# Mutations in a minibinder against 7,8-dihydroneopterin aldolase

Target, 7,8-dihydroneopterin aldolase from Cyanophyceae: MRDRLIVSGLRYYGYTGLDEAERALGQWFEVDFELWADLRPAALSGQLCDSLDYRSAVAGIAELVKSNQFVLIESLAEAIAEMVLRETGASKAKIRLTKCHPPIPELTGRVTVEIVRP

Starting binder, 79 residues: SPKEREERRLVAAIRETERENEVVWKLILELQARAAAAGEESPGGREARREERRLRRILDALERIAQRLMWRLIQLRKQ

The two are predicted to dock like this:
């Protein structure tokens, strides 16, 4: 399936990080995701029950980011992917998870993991 | 001890930047809603987007401050 629903620019304060200080005090994360599914049924019916439930996916992402203290951002991204696939029924999901300002002085940019599942 | 006092100072400073960041972020969300309501291409919409860009520079500065404070805390705890 080539149709995608894209949600971008989600920003939450989370506690995933390698250092204990990161898990105690937190930092800002950004999340973008894409869901593959046939969008025609919802478009033709106009019924929410035929649509990808991206609102539930957004709520679940917010909860996972805010409430977990993983060591690795890869683990958080994996949890997000599993949840959005389960909640939406999409055939495939892409998750982009960014640690906006990791506490590494030489790193002047951002760190992003991007995964596709299944 | 001096180390413990400095550690508490760094933690407090990080939490203060978090509070300041949250205030600025809420203002950004309000500006985004105003731009949508006014019409993105209207004079009011363009003004709101300009102000949002200014506030995002402030957010970035706050986050860099928090980044450096966090790094200092990590190093202090290794001593």
């Amino acid at each position: 399936m080539r149709d995608r629903l894209i949600v971008s620019g989600l920003r939450y304060y989370g506690y995933t990080g390698l250092d204990e200080a990161e898990r105690a005090l937190g930092q800002w994360f950004e999340v973008d995701f894409e869901l593959w599914a046939d969008l025609r049924p919802a478009a033709l019916s106009g019924q929410l029950c035929d649509s990808l439930d991206y609102r539930s996916a957004v709520a679940g992402i917010a909860e996972l980011v805010k409430s977990n203290q993983f060591v690795l951002i890869e683990s958080l991204a994996e949890a997000i992917a599993e949840m959005v696939l389960r909640e939406t029924g999409a055939s495939k999901a892409k998750i982009r998870l960014t640690k906006c300002h990791p506490p590494i002085p030489e790193l002047t940019g951002r760190v992003t993991v991007e995964i596709v599942r299944p | 001890s001096p180390k413990e006092r400095e550690e508490r100072r760094l933690v407090a400073a990080i939490r203060e930047t978090e509070r300041e960041n949250e205030v600025v972020w809420k203002l950004i969300l309000e500006l985004q809603a105003r731009a949508a309501a006014a019409g993105e291409e209207s004079p009011g919409g363009r003004e709101a987007r300009r102000e949002e860009r200014r506030l995002r520079r402030i957010l970035d500065a706050l986050e860099r401050i928090a980044q450096r404070l966090m790094w200092r805390l990590i190093q202090l705890r290794k001593q």

The site on the target combines strands carrying Arg11, Tyr13 and Trp28, a helical patch of Ala21, Glu22 and Leu25, and a proline-rich loop from Cys100 to Gly109. The binder's first helix lies against the strands and target Leu25, while its second follows the loop and reaches both other regions.

All structures and binding effects here are computed, so however plausible they seem, none is a measurement. Each step mutates the parent sequence, meaning the best design so far, and is judged against it.

## Step 1: Ala38Leu/Trp71Tyr

Binder Ala38, in the first helix, has no lasting contact with the target. Trp71, in the second, rests on target Pro105. Is Ala38Leu/Trp71Tyr a neutral change as far as binding goes?

Prediction: Yes, about neutral, and the parent sequence stays. Leu38 makes no regular contact either, while Tyr71 meets target Pro103 and Pro105. A smaller aromatic ring appears sufficient against these prolines.

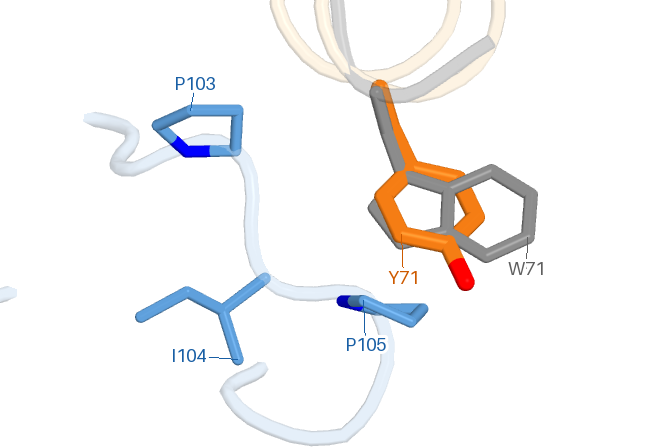
Trp71Tyr beside target Pro103, Ile104 and Pro105, with the old side chain gray, the new one orange and target residues blue. These views use one predicted model apiece and draw its polar contacts as dashes; the text goes by what most predictions agree on, which may be fewer bonds.

## Step 2: Glu63Thr/Trp71Tyr

Binder Glu63, in the second helix, forms a salt bridge with target Arg11, touches Trp28 and hydrogen-bonds to His101. Binder Trp71 covers target Pro105. Is Glu63Thr/Trp71Tyr bad news for binding?

Prediction: No, good news: modelled binding rises, and both mutations carry forward. Thr63 sits against target Cys100 and His101, and binder Glu18 gains hydrogen bonds to target Trp28 and His101. Tyr71 again spans two prolines. Since it was part of a neutral pair in step 1, replacing Glu63 is the likelier cause, despite the lost salt bridge.

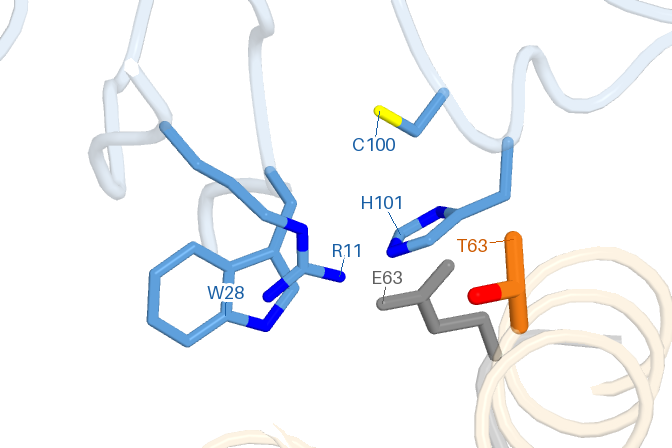
Glu63Thr with target Arg11, Trp28, Cys100 and His101.

## Step 3: Asn21Gln/Trp25Glu

In the binder's first helix, Asn21 hydrogen-bonds to target Arg11 and touches Trp28, while binder Trp25 lies against that same arginine. After Asn21Gln/Trp25Glu, how well does this binder bind?

Prediction: Probably far less well than before. No reliable bound arrangement emerges, so new contacts cannot be read. Losing an aromatic face beside the arginine, lengthening the amide side chain, or both could be responsible.

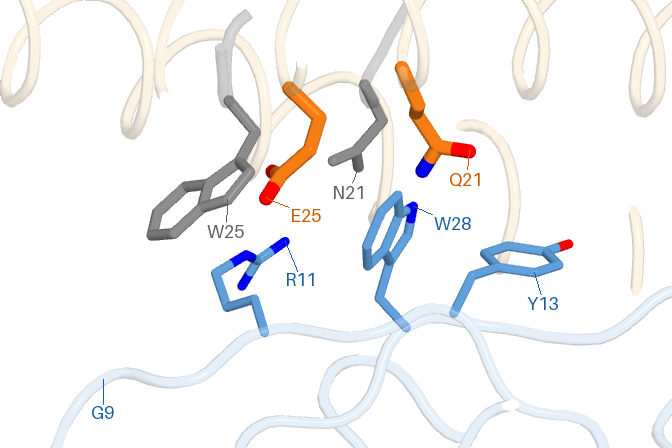
Asn21Gln/Trp25Glu near target Arg11, Tyr13 and Trp28.

## Step 4: Thr63Asn/Tyr71Phe

Binder Thr63 touches target Cys100 and His101, and binder Tyr71 covers target Pro103 and Pro105. Is Thr63Asn/Tyr71Phe neutral for binding?

Prediction: No, it is expected to be beneficial, and the variant becomes the parent sequence. Asn63 touches only target His101, while Phe71 keeps both prolines, suggesting that this nonpolar surface needs no hydroxyl. The contacts do not explain the gain or show which mutation supplies it.

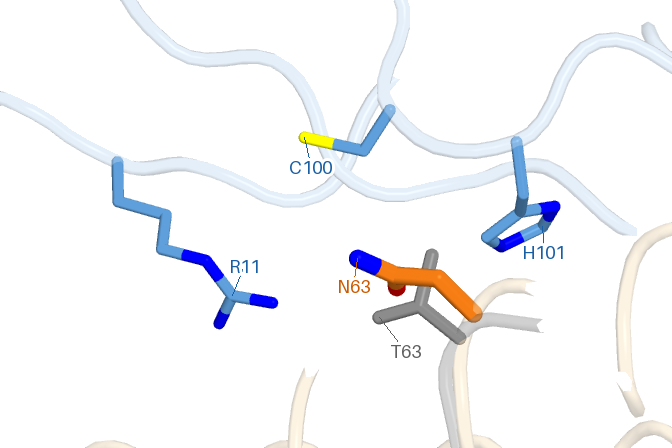
Thr63Asn beside target Arg11, Cys100 and His101.

## Step 5: Met70Leu

Binder Met70, in the second helix, nestles among target Ala21, Glu22, Leu25 and Pro103. Is Met70Leu bad news for binding?

Prediction: Yes, computed binding suffers greatly. Leu70 keeps three of those neighbours but misses target Leu25, and binder Arg64 loses a hydrogen bond to the backbone of target Thr108. The shorter, branched side chain may fit poorly in this particular parent sequence.

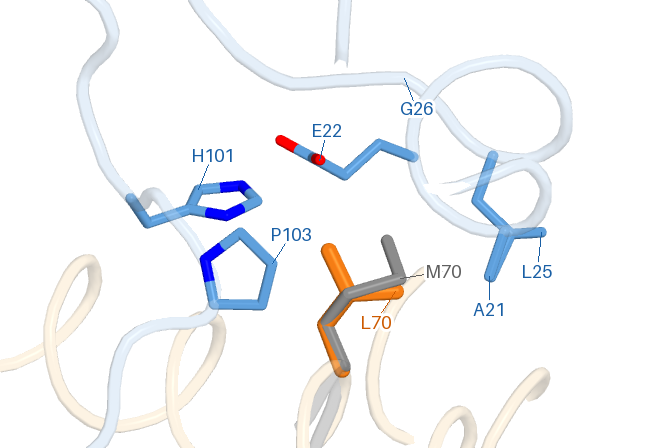
Met70Leu among target Ala21, Glu22, Leu25 and Pro103.

## Step 6: Glu18Gly/Glu22Asp

In the first helix, binder Glu18 touches target Tyr13 and hydrogen-bonds to Trp28 and His101. Binder Glu22 also leans on target Trp28. After Glu18Gly/Glu22Asp, how well does the binder bind?

Prediction: Probably much less well. Asp22 still meets target Trp28, but Gly18 only grazes it, and both hydrogen bonds disappear. That loss and glycine's tendency to loosen helices are plausible causes, though the two mutations are not tested separately.

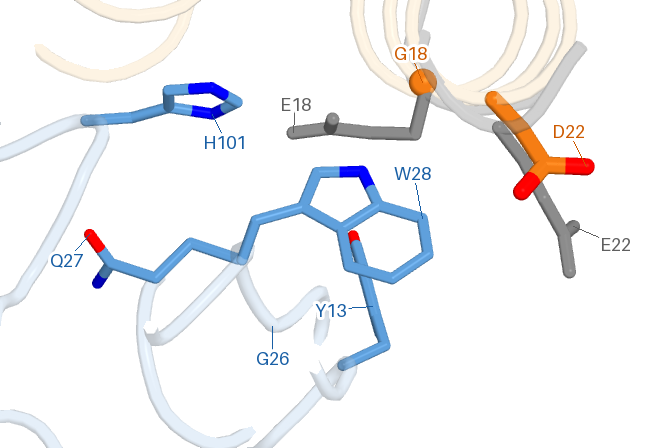
Glu18Gly/Glu22Asp with target Tyr13, Trp28 and His101.

## Step 7: Asn63His

Binder Asn63 contacts only target His101. Is Asn63His a neutral change as far as binding goes?

Prediction: Yes, roughly neutral, so Asn63 stays. The histidine ring reaches target Trp28 and Cys100 as well as His101, while binder Leu59 parts from target Arg11. Broader contact alone seems insufficient at this position.

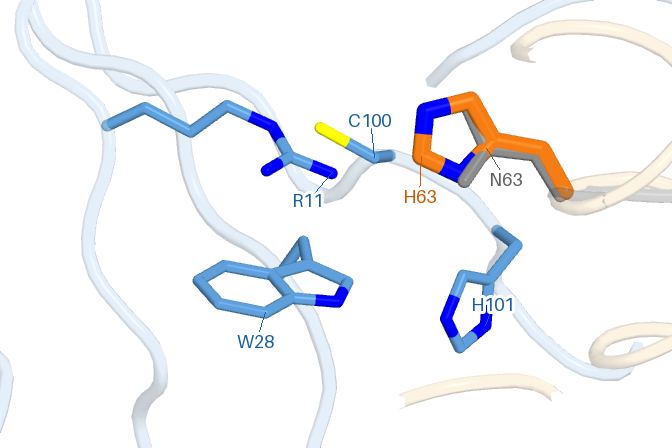
Asn63His near target Arg11, Trp28, Cys100 and His101.

## Step 8: Asn63Tyr

The parent sequence still has its small Asn63 against target His101. Does Asn63Tyr spell trouble for binding?

Prediction: No, predicted binding rises, and Tyr63 joins the parent sequence. Its ring meets target Trp28, Cys100 and His101, as histidine's does, but it also hydrogen-bonds to target Arg11. A hydroxyl held at the far end of the ring probably makes the difference.

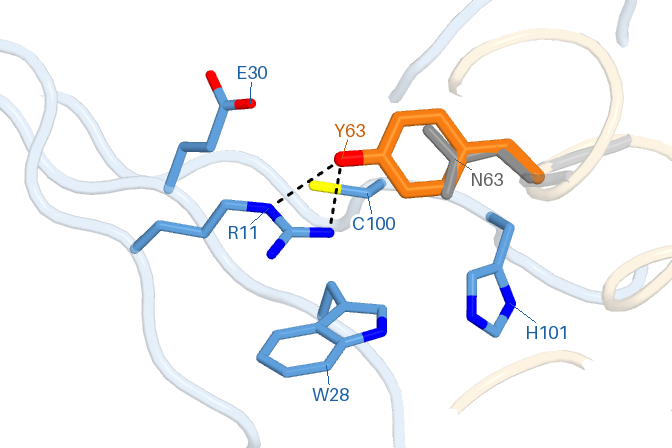
Asn63Tyr among target Arg11, Trp28, Glu30, Cys100 and His101.

## Step 9: Tyr63Trp

Binder Tyr63 now links target Arg11, Trp28, Cys100 and His101. After Tyr63Trp, how well does the binder bind?

Prediction: Probably far less well than before. Trp63 touches target Arg11, Cys100, His101 and Arg110, but gives up the hydrogen bond and the Trp28 contact. Binder Arg64 also loses its bond to the backbone of target Cys100. The double ring may be too bulky to sit as tyrosine does.

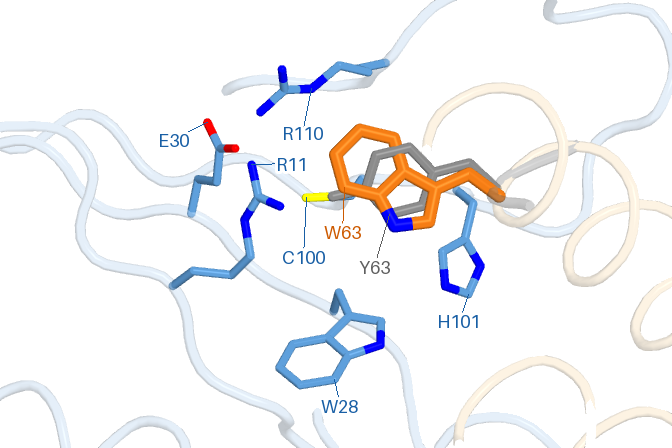
Tyr63Trp with target Arg11, Trp28, Cys100, His101 and Arg110.

## Step 10: Asn21Leu/Met70Arg

Binder Asn21 hydrogen-bonds to target Arg11, and binder Met70 lies between the target's helical patch and Pro103. Is Asn21Leu/Met70Arg neutral for binding?

Prediction: No, it is expected to be highly detrimental, and the binder cannot be placed with confidence. Leucine's side chain cannot hydrogen-bond, and arginine brings charge to a largely nonpolar spot. Either might account for the loss.

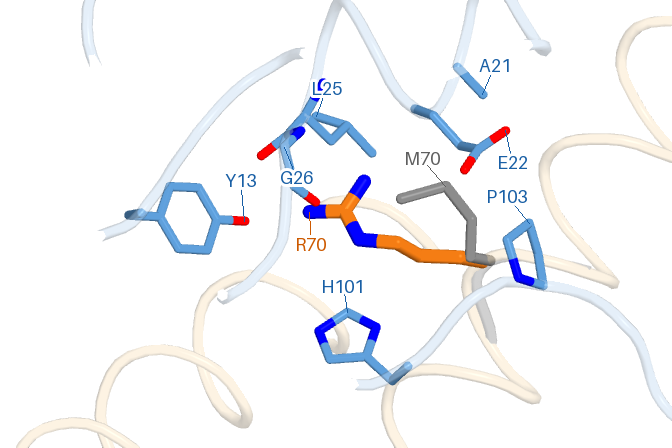
Met70Arg, overlaid on the parent sequence's pose, near target Ala21, Glu22, Leu25 and Pro103.

## Step 11: Met70Lys/Phe71Tyr

Binder Met70 and Phe71 share target Pro103, with the former also touching the helical patch and the latter target Pro105. Is Met70Lys/Phe71Tyr bad news for binding?

Prediction: Yes, modelled binding falls sharply, and the binder shifts. Lys70 hydrogen-bonds to target Tyr13 and the Gly26 backbone, Tyr71 keeps only target Pro105, and binder Val11 and Ile14 leave target Leu25. Since Tyr71 is tolerated earlier, lysine's need for polar partners is the likelier disturbance.

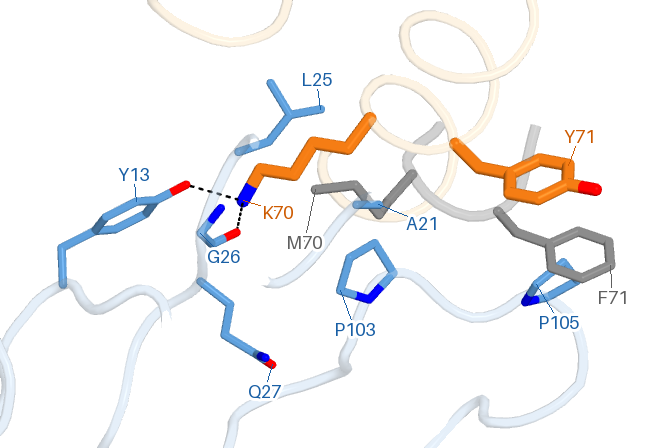
Met70Lys/Phe71Tyr with target Tyr13, Leu25, Gly26, Pro103 and Pro105.

## Step 12: Met70Leu

Binder Met70 still contacts target Ala21, Glu22, Leu25 and Pro103, now in a parent sequence carrying Tyr63. After Met70Leu, how well does this binder bind?

Prediction: Probably about as well as before, and Met70 stays. Leu70 again misses target Leu25, but binder Leu73 now covers it, and binder Glu18 gains a hydrogen bond to target Tyr13. These contacts may compensate. Only position 63 differs from step 5, so the predicted cost of a mutation can depend on the rest of the sequence.

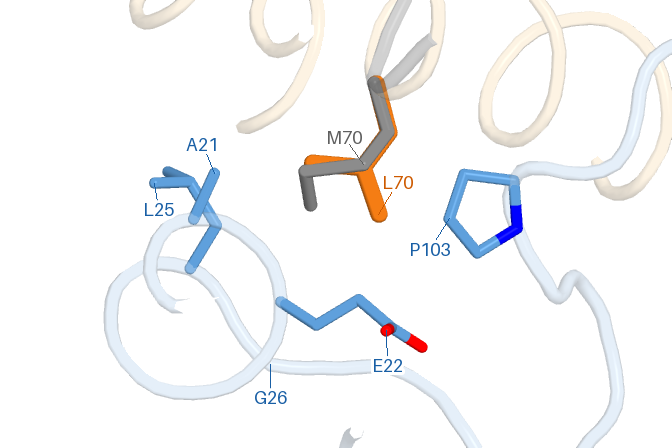
Met70Leu beside target Ala21, Glu22, Leu25, Gly26 and Pro103.

## Step 13: Val11Ile/Gln67Met

Binder Val11, in the first helix, touches target Leu25. Binder Gln67, in the second, lies against target His101 and hydrogen-bonds to the backbone of Ile104 and Leu107. Is Val11Ile/Gln67Met a neutral change?

Prediction: No, it is very detrimental to computed binding, leaving no trustworthy pose. Methionine cannot reproduce the amide's bonds to the loop, which seems a greater loss than anything the conservative Val11Ile would cause, though neither is tested alone.

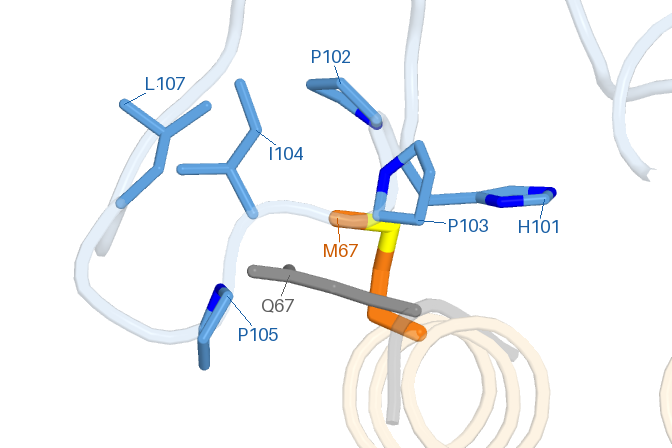
Gln67Met, overlaid on the parent sequence's pose, with target His101, Pro102, Ile104 and Leu107.

## Step 14: Tyr63Pro/Ala66Arg

In the binder's second helix, Tyr63 and Ala66 both touch target His101, and the tyrosine also engages target Arg11, Trp28 and Cys100. Is Tyr63Pro/Ala66Arg bad news for binding?

Prediction: Yes, binding is expected to suffer badly. Pro63 retains only target His101. Arg66 hydrogen-bonds to target Tyr13, but binder Glu18 loses both its hydrogen bonds. Proline may distort the helix, and the long arginine may crowd the interface.

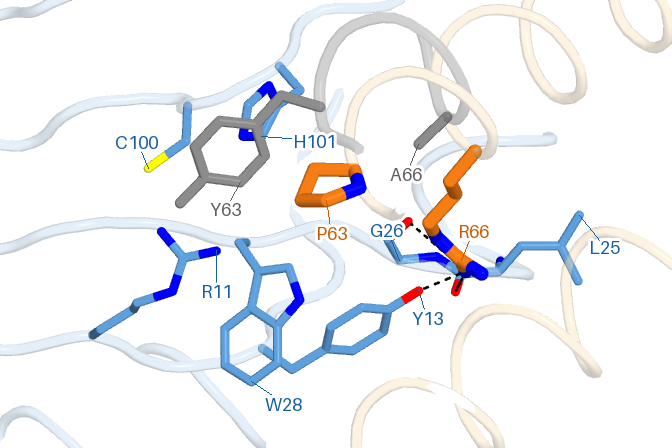
Tyr63Pro/Ala66Arg near target Arg11, Tyr13, Trp28 and His101.

## Step 15: Glu22Lys/Tyr63Phe

Binder Glu22 and Tyr63 both rest against target Trp28, and Tyr63 hydrogen-bonds to target Arg11. After Glu22Lys/Tyr63Phe, how well does the binder bind?

Prediction: Probably much less well. Both new side chains keep their packing partners, but Phe63 has no hydroxyl for target Arg11. That fits a role for the hydrogen bond, although the charge reversal at binder position 22 could also be responsible.

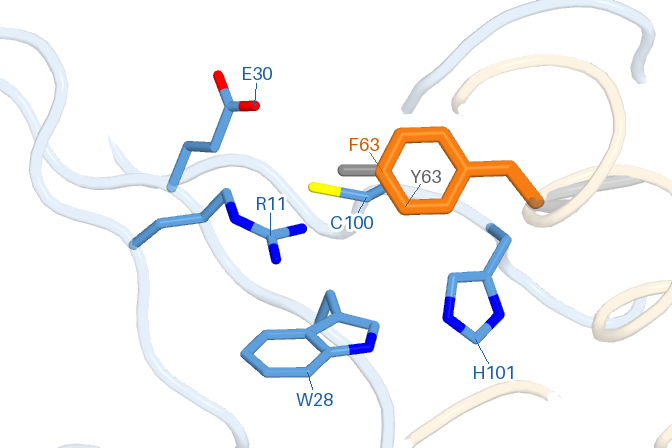
Tyr63Phe with target Arg11, Trp28, Cys100 and His101.

## Step 16: Asn21Phe/Leu73Trp

Binder Asn21 engages target Arg11 and Trp28. Binder Leu73, in the second helix, only brushes target Ala21 and Leu25. Is Asn21Phe/Leu73Trp neutral as far as binding goes?

Prediction: No, it is predicted to be detrimental. Trp73 spreads over target Glu20, Ala21, Ala24 and Leu25. Phe21 keeps both neighbours without the hydrogen bond to target Arg11, binder Glu18 loses its two bonds, and binder Arg56 approaches the like-charged target arginine. The added packing apparently cannot offset these polar costs.

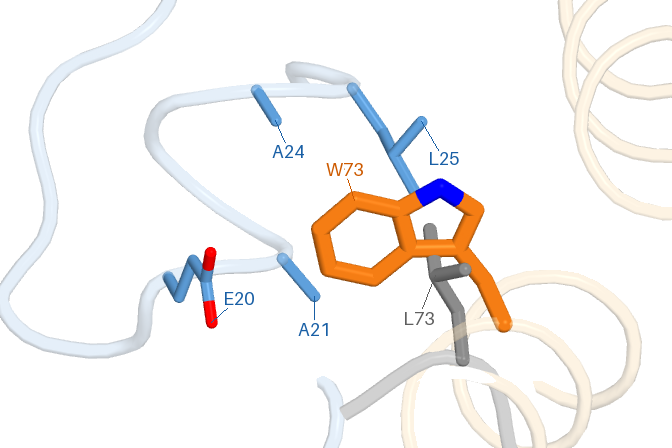
Leu73Trp beside target Glu20, Ala21, Ala24 and Leu25.

## Step 17: Asn21Gln/Leu73Tyr

Binder Asn21 bonds to target Arg11 through a short amide side chain, while binder Leu73 skims the helical patch. Does Asn21Gln/Leu73Tyr spell trouble for binding?

Prediction: Yes, computed binding drops steeply. Gln21 preserves the bond and Tyr73 settles on target Ala21 and Leu25, but binder Tyr63 trades target Arg11 for Glu30 and leaves Trp28. Binder Ile14 also loses target Leu25. Either larger side chain may nudge the binder out of alignment.

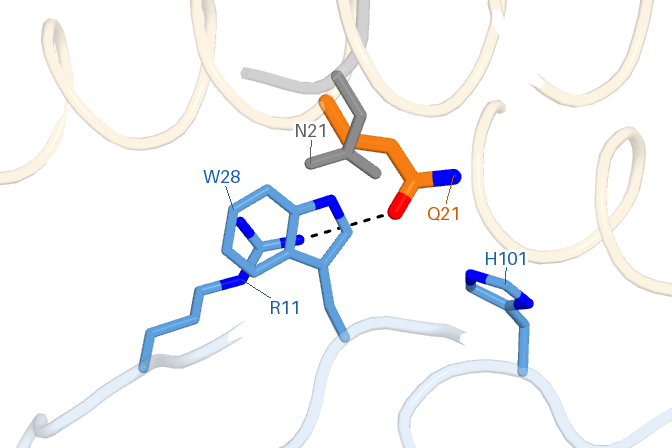
Asn21Gln near target Arg11, Trp28 and His101.

## Step 18: Glu18Ala/Glu22Asp

Binder Glu18 bridges target Trp28 and His101 beside Tyr13, and binder Glu22 touches target Trp28. After Glu18Ala/Glu22Asp, how well does the binder bind?

Prediction: Probably far less well, with no dependable placement on the target. Alanine suits helices, so glycine's flexibility is unlikely to be the whole story in step 6. The missing Glu18 carboxylate is a plausible common cause, but both variants also carry Glu22Asp.

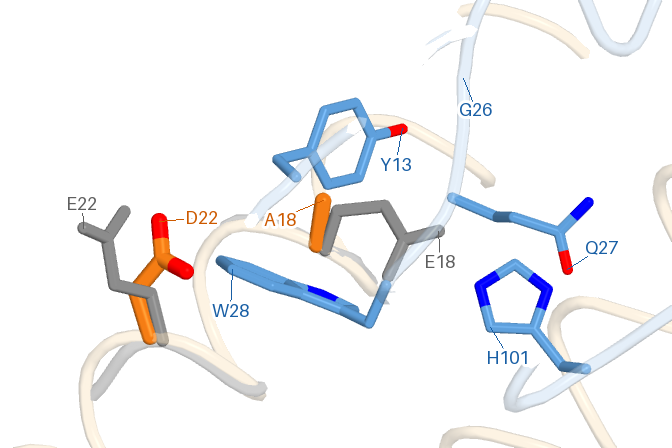
Glu18Ala/Glu22Asp, overlaid on the parent sequence's pose, with target Tyr13, Trp28 and His101.

## Step 19: Tyr63Leu

Binder Tyr63 fits against target Trp28, Cys100 and His101 while hydrogen-bonding to Arg11. Is Tyr63Leu a neutral change for binding?

Prediction: No, it is expected to be detrimental. Leu63 keeps all three packing partners but cannot bond to target Arg11, again suggesting that tyrosine contributes both shape and a well-placed polar tip.

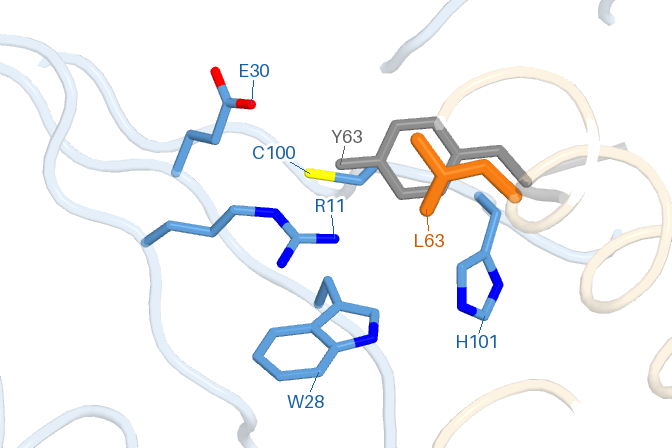
Tyr63Leu among target Arg11, Trp28, Cys100 and His101.

## The resulting design

The best design is the variant from step 8: SPKEREERRLVAAIRETERENEVVWKLILELQARAAAAGEESPGGREARREERRLRRILDALYRIAQRLMFRLIQLRKQ

It differs from the start by Glu63Tyr/Trp71Phe and is predicted to bind far better, with a confidently modelled interface.

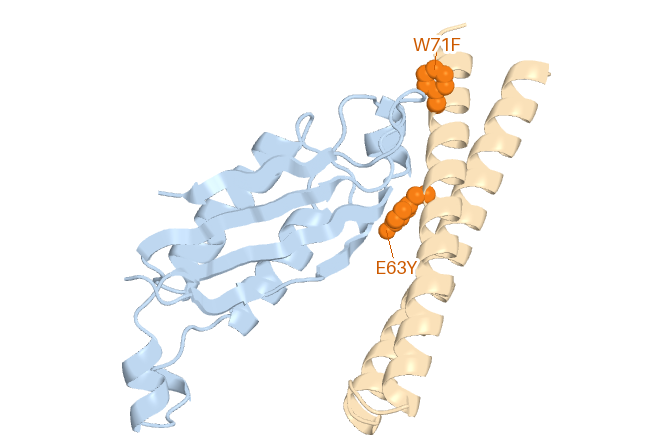
The whole final complex, target pale blue and binder pale orange, with the side chains from Glu63Tyr/Trp71Phe as orange spheres.

## What this target wants from a binder

The predictions favor a closely fitted polar network around target Arg11, Trp28 and His101. On the binder, that means tyrosine at 63, glutamate at 18 and asparagine at 21, flanked by Glu22 and Trp25, with Gln67 and Arg64 bonding to the target loop's backbone. Support is firmest for Tyr63, since the others change only in pairs or not at all.

Around this network, they favor nonpolar binder residues: Val11 and Ile14 against target Leu25, methionine at 70 (or leucine when Tyr63 is present), and an aromatic ring such as phenylalanine at 71, joined by Ile74 at target Pro103.

They disfavor tryptophan or leucine at binder position 63, along with variants that put proline there, add positive charge at 70, enlarge 21, shorten 18 and 22, or remove the amide at 67. Extra bulk at 73 does not rescue a disturbed polar network.